# Tuning a minibinder against a ComFB family protein

The target is a late competence development ComFB family protein from Clostridiaceae: MKVKNYMEDVVDNLIPVLLKEFTNICTCERCVADIKALALNNLKPKYVATVEGEVYTKVNELSVQFEADSISAIVDAINKVTKSPRHF

The starting design is a 65-residue minibinder: MSRAEEIRRYLRRLRRIASRNVSSPMRIKKIMIITKMLAERIPIDNPEILREIMEVHYEMVRLLQ

Modelled complex:
């Protein structure tokens, strides 16, 4: 049994979809990692127990506000990273 | 609270944010993306609610033109 922040899965799922909404931005591994880190730091964690590789908690129920907040944090992170990329 | 009421409340919030940030393209684009993603990712079996989400989305599109 392991504990993980479910928001990592949420962000991982959303990042590739949201990146398509931007043009002329870097999608390299470093920039994507920076986007993920910034987004996660601006989202409340949702720690869940992972037994049998599945989530057993009520975190599976997503509200409109939760979905919107997740999208907003990732969009903010994309904008911030693309203004000051750490790669060359 | 019903799913429809939750969405309508959130849409009212988004419109308020947009009205206060009309001259901020980045914030308007964010709202445009949020509404597109809500329409695509949340199961909505009420065509009126889907129409309301897309109305806000296209308001943001027009503001960016």
């Amino acid at each position: 049994m392991k504990v993980k922040n479910y928001m990592e899965d949420v962000v991982d799922n959303l990042i590739p979809v949201l990146l398509k909404e931007f043009t002329n931005i870097c999608t390299c591994e470093r920039c994507v990692a920076d986007i993920k880190a910034l987004a996660l730091n601006n989202l409340k964690p949702k720690y869940v127990a992972t037994v049998e590789g599945e989530v057993y908690t009520k975190v599976n129920e997503l509200s409109v506000q939760f979905e919107a907040d997740s999208i907003s944090a990732i969009v903010d992170a994309i904008n911030k990273v693309t203004k000051s990329p750490r790669h060359f | 609270m019903s799913r429809a009421e939750e969405i309508r409340r959130y849409l009212r919030r988004l419109r308020r944010i947009a009205s206060r940030n009309v001259s901020s393209p980045m914030r308007i684009k964010k709202i445009m993306i949020i509404t597109k993603m809500l329409a695509e990712r949340i199961p909505i079996d009420n065509p009126e609610i889907l129409r309301e989400i897309m109305e806000v989305h296209y308001e943001m599109v027009r503001l960016l033109q």

The site is mostly helical. The target presents a hydrophobic surface, including Leu14, Val17, Leu18, Phe22, Val64, Ala68, Ile71 and Val75, along with the acidic Glu21, Glu67 and Asp76. The binder's second helix covers most of this, while its first helix and the loop after the second meet the target around Val64.

All structures and outcomes here are computed predictions, with no experiment behind them. Each mutant is built on and compared with the template, meaning the best design so far.

## 1. Tyr10Gln

If I had to sum up the prediction for Tyr10Gln, it'd be far worse. In the binder's first helix, Tyr10 rests against target Val64, Gln65 and Ala68. With glutamine there, the complex can no longer be modelled reliably. I suspect a polar amide is a poor cover for this largely nonpolar patch. The starting design remains the template.

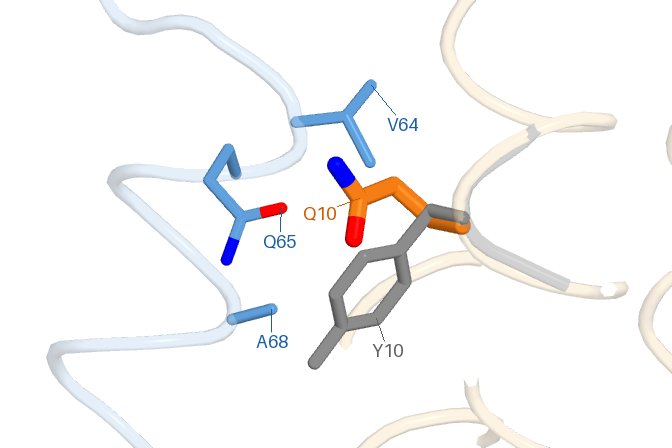
Tyr10Gln laid onto the earlier design's pose, with the old side chain gray, the new one orange, and target Val64, Gln65 and Ala68 blue. Each close-up shows one of several predicted models, with close polar atoms joined by dashes; the text counts only contacts that most of the models share.

## 2. Lys29Arg, Met37Val, Ile42Arg

With Lys29Arg, Met37Val and Ile42Arg, predicted affinity goes up. On the binder's second helix, Arg29 keeps a hydrogen bond to the target's Glu21 backbone but leaves Phe22, and the shorter Val37 holds target Val17 and Ile71 while losing Leu18. In the loop, Arg42 retains target Val64 and Glu67, adding a salt bridge to the latter and a hydrogen bond to the Leu62 backbone. I can't apportion the credit; all three enter the template.

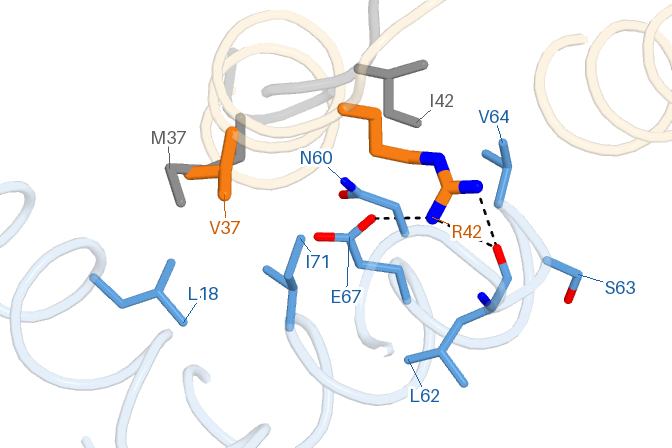
Met37Val and Ile42Arg, with target residues including Leu18, Leu62, Glu67 and Ile71.

## 3. Ile34Val

Following Ile34Val, the binder is expected to hold the target about as tightly as the template does. This second-helix side chain stays on target Ile71 and trades Ala68 for Ser72. A slightly smaller branched hydrophobe seems adequate, but the template keeps isoleucine.

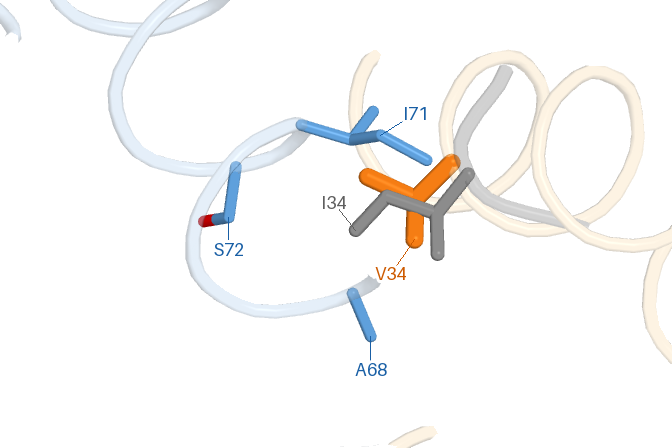
Ile34Val beside target Ala68, Ile71 and Ser72.

## 4. Glu6Asp, Ile33Glu, Arg41Tyr

Carrying Glu6Asp, Ile33Glu and Arg41Tyr, the binder forms a far weaker predicted interaction. In the template, Glu6 touches target Ser63, Ile33 lies against target Glu21 and Phe22, and Arg41 hydrogen-bonds to target Asn13 and contacts Val17. The mutant has no trustworthy placement. A new carboxylate beside target Glu21 is a plausible culprit, though nothing isolates it, and none of the three is kept.

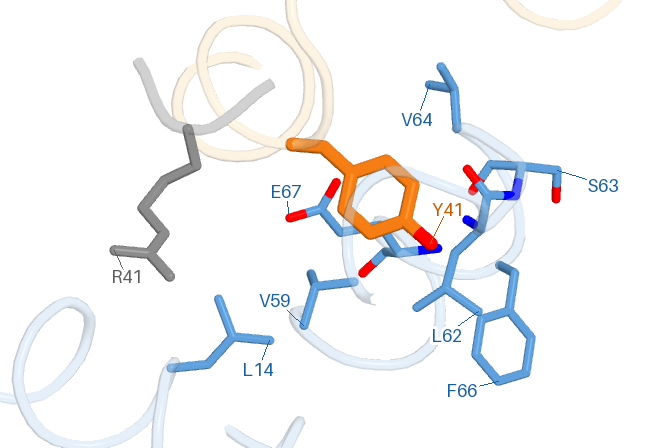
Arg41Tyr laid onto the earlier design's pose, with target residues including Leu14, Phe66 and Glu67.

## 5. Arg29Gln, Arg42Phe, Ile44Leu

Arg29Gln, Arg42Phe and Ile44Leu are expected to leave the complex essentially unchanged in strength. Binder Gln29 loses the hydrogen bond to target Glu21, and loop position 44 has no lasting contact either way. Phe42 gives up arginine's polar bonds but spreads across target Leu62, Ser63, Val64 and Glu67, so packing may offset the losses. The template stands.

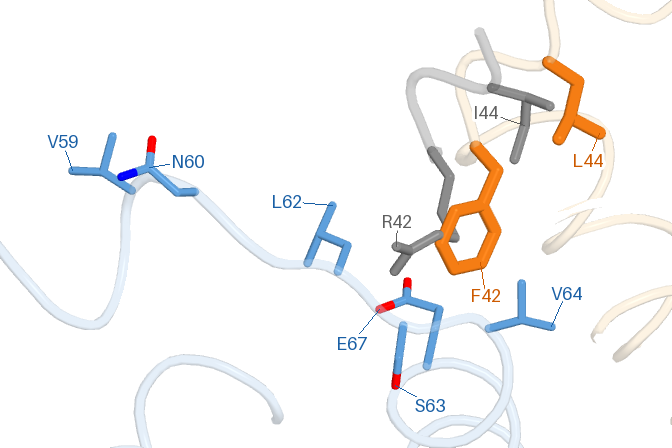
Arg42Phe and Ile44Leu near target Leu62, Ser63, Val64 and Glu67.

## 6. Lys30Gln

For the Lys30Gln mutant, the modelled interface binds far worse. From the binder's second helix, Lys30 hydrogen-bonds to target Ser72, leans on Val75 and forms a salt bridge with Asp76. Glutamine retains only Val75, and binder Arg29, Ile34 and Leu38 lose contacts too. The charged amine probably anchors this helix, and lysine stays.

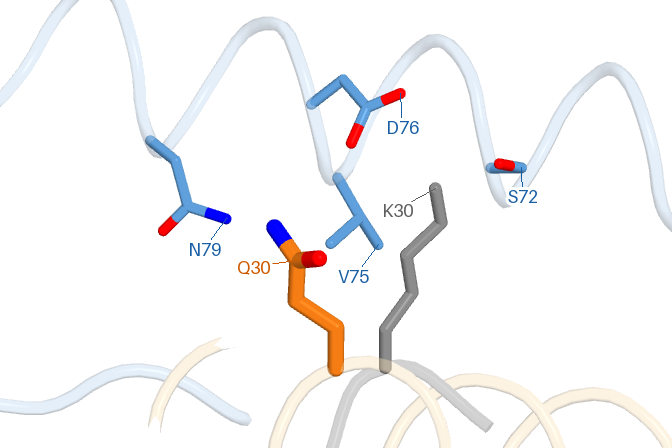
Lys30Gln facing target Ser72, Val75, Asp76 and Asn79.

## 7. Glu6Gln, Lys30Asn, Arg42His

In a word, the prediction for Glu6Gln, Lys30Asn and Arg42His is worse. Binder Asn30 keeps target Val75 and finds a hydrogen bond to Asn79, but loses Ser72 and Asp76. Gln6 only grazes the target, and His42 makes no consistent contact. This fits a need for lysine at position 30, although the other mutations may contribute. All are dropped.

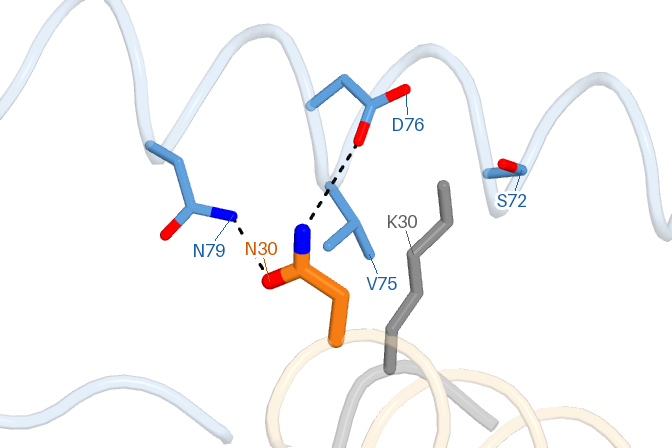
Lys30Asn with target Ser72, Val75, Asp76 and Asn79.

## 8. Arg13Glu

With Arg13Glu, predicted affinity is about flat. Arg13, on the binder's first helix, only brushes target Gln65 in this template, and glutamate finds no regular partner. So marginal a contact may be why the charge reversal is tolerated. The template keeps arginine.

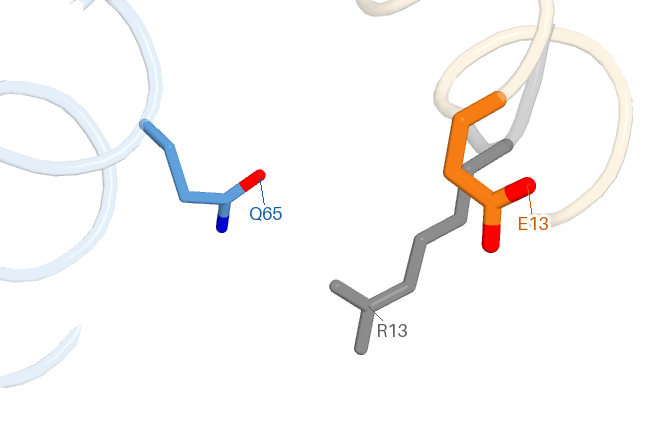
Arg13Glu near target Gln65.

## 9. Leu14Tyr, Arg42Leu, Asn46Asp

Following Leu14Tyr, Arg42Leu and Asn46Asp, the binder is predicted to grip the target more tightly. Leu42 sits against target Val64 and Glu67 without arginine's polar bonds. Binder Tyr14, on the first helix, just reaches target Ala68, while loop position 46 remains unengaged. Elsewhere, some contacts lapse, but binder Glu6 gains a hydrogen bond to the target's Gln65 backbone and binder Pro43 moves from target Asn60 to Leu62. This becomes the template.

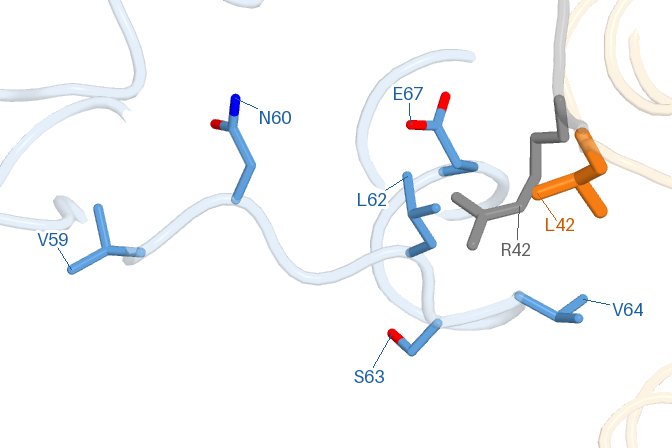
Arg42Leu among target residues including Asn60, Leu62, Val64 and Glu67.

## 10. Met26Glu

Carrying Met26Glu, the binder forms a computed interaction that roughly matches the template's. This second-helix position exchanges packing against target Asn79 for a salt bridge with Lys83. The ion pair may do little more than repay the cost of shedding water and the lost packing. Methionine stays.

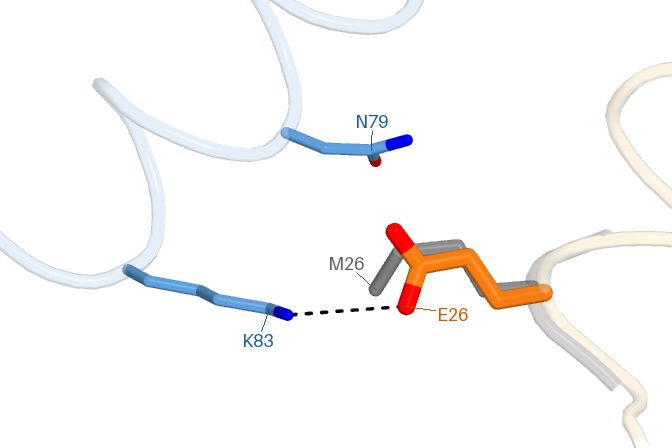
Met26Glu with target Asn79 and Lys83.

## 11. Ala4Glu

Ala4Glu is expected to strengthen the complex. Neither side chain has a persistent target contact, so the interface doesn't explain this. Glutamate near the start of the binder's first helix could suit the helix dipole, but that is conjecture. The mutation joins the template.

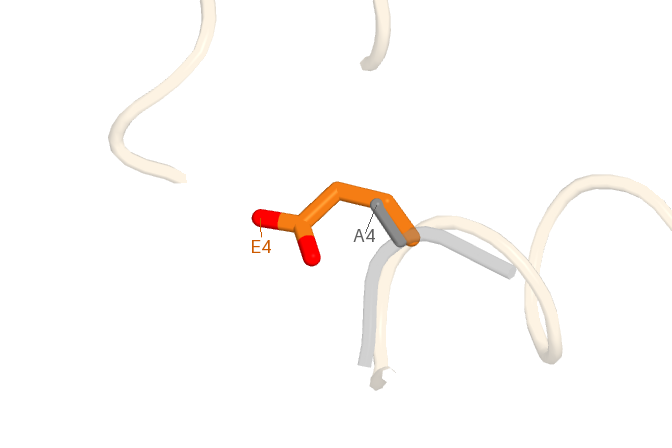
Ala4Glu, with no target residue close enough to draw.

## 12. Glu6Leu, Tyr10Phe, Ile34His

For the Glu6Leu, Tyr10Phe and Ile34His mutant, predicted binding is far worse, and no dependable arrangement emerges. Leucine cannot reproduce binder Glu6's hydrogen bond to the target's Gln65 backbone, phenylalanine removes Tyr10's hydroxyl, and histidine puts a polar ring where Ile34 meets target Ile71 and Ser72. Any of these could matter, and the template is unchanged.

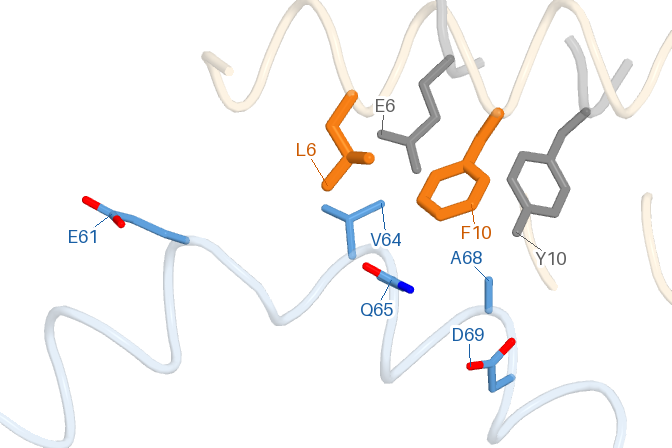
Tyr10Phe and Glu6Leu with target residues including Val64, Gln65 and Ala68.

## 13. Leu42Arg

With Leu42Arg, predicted affinity falls sharply. Both side chains touch target Glu67, and arginine even restores the salt bridge there and the hydrogen bond to the Leu62 backbone, so the contacts don't account for the fall. Perhaps desolvating the charge costs more than these bonds return. Leucine stays, and mutant 2 may have improved despite its Arg42, although the background differs.

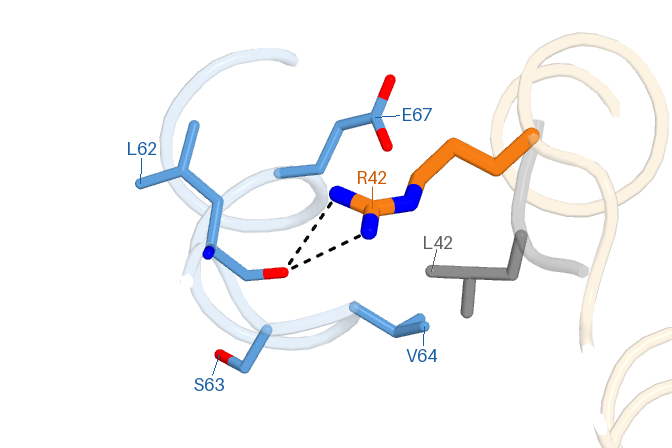
Leu42Arg beside target Leu62, Ser63, Val64 and Glu67.

## 14. Ile7Val, Tyr14Phe, Pro43Asp

Following Ile7Val, Tyr14Phe and Pro43Asp, the binder is expected to bind less tightly. On its first helix, Val7 scarcely reaches target Val64, which isoleucine covers, and Phe14 loses the faint contact with target Ala68. In the loop, Asp43 gives up proline's contact with target Leu62. Several small packing losses may add up. None of these mutations carries forward.

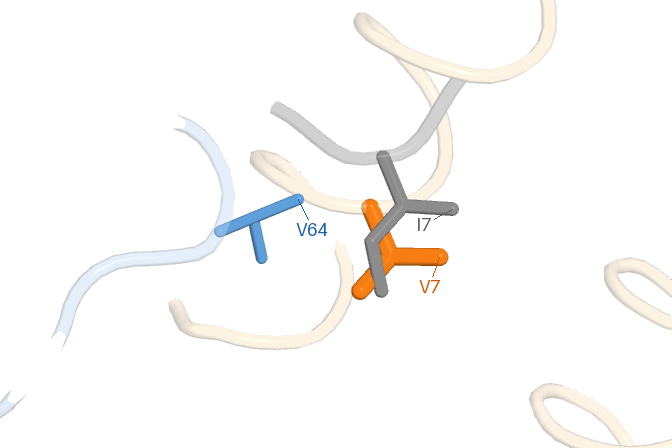
Ile7Val next to target Val64.

## 15. Tyr10Leu

Carrying Tyr10Leu, the binder forms a stronger predicted interaction than the template. Leucine only skims target Val64, Gln65 and Ala68, where tyrosine sits firmly. However, binder Arg13 now hydrogen-bonds to target Gln65, and binder Ile34 and Leu42 regain target Ala68 and Val64, respectively. My reading is that a smaller side chain lets its neighbours settle, provided it is nonpolar, which glutamine is not. This becomes the template.

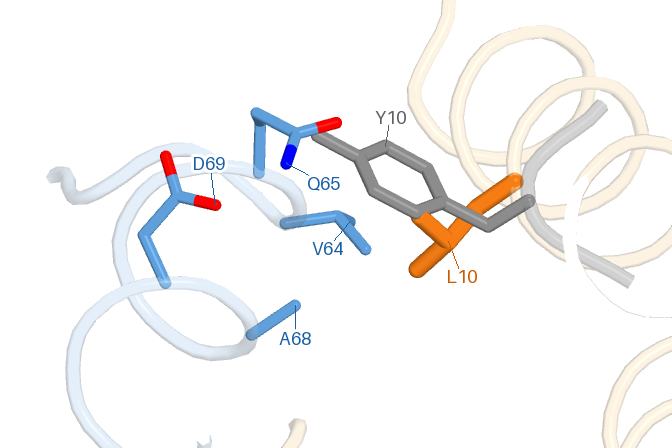
Tyr10Leu with target Val64, Gln65, Ala68 and Asp69.

## 16. Glu6Phe, Arg9Glu, Leu42Arg

Glu6Phe, Arg9Glu and Leu42Arg are expected to weaken the complex greatly. Binder Phe6 touches target Val64 and Gln65 but lacks glutamate's hydrogen bonds to their backbone. Arg42 loses leucine's hold on target Val64 and Glu67, while first-helix position 9 has no stable contact either way. Leu42Arg is costly alone in mutant 13, so I can't say what the others add. The template stands.

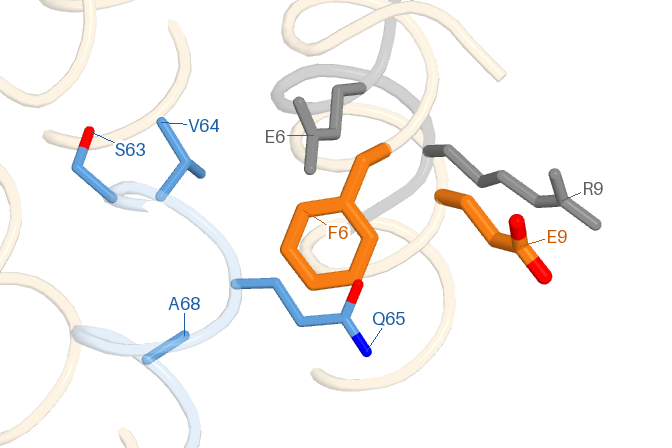
Glu6Phe and Arg9Glu with target Ser63, Val64, Gln65 and Ala68.

## The final design and what the target wants

The best design is mutant 15, predicted to bind far better than the start: MSREEEIRRLLRRYRRIASRNVSSPMRIRKIMIITKVLAERLPIDDPEILREIMEVHYEMVRLLQ

It carries Ala4Glu, Tyr10Leu, Leu14Tyr, Lys29Arg, Met37Val, Ile42Leu and Asn46Asp.

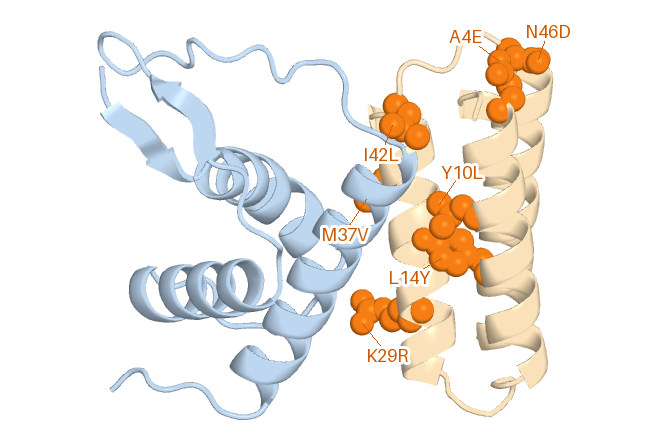
The final complex, with the target pale blue, the binder pale orange, and side chains that differ from the start as orange spheres.

The predictions favor a second helix with a hydrophobic face: binder Ile33, Ile34, Val37 and Leu38 cover target Val17, Phe22, Ala68 and Ile71, and valine also serves at position 34. Binder Lys30 has the clearest polar role, engaging target Ser72 and Asp76. Binder Arg29 and Lys36 meet target Glu21, and binder Arg41 meets target Leu14, though none is tested alone.

Around target Val64 and Gln65, the models favor aliphatic side chains at binder positions 7, 10 and 42, with Glu6 hydrogen-bonding to the target backbone. Glu4 helps without a contact, and binder positions 13 and 26 tolerate glutamate in the templates tried.

The predictions argue against a neutral amide at binder position 30, glutamine at 10, and arginine in place of leucine at 42, however attractive its salt bridge looks. Replacing Glu6, or putting polar residues at 33 or 34, also looks risky, though that evidence comes only from combined mutations.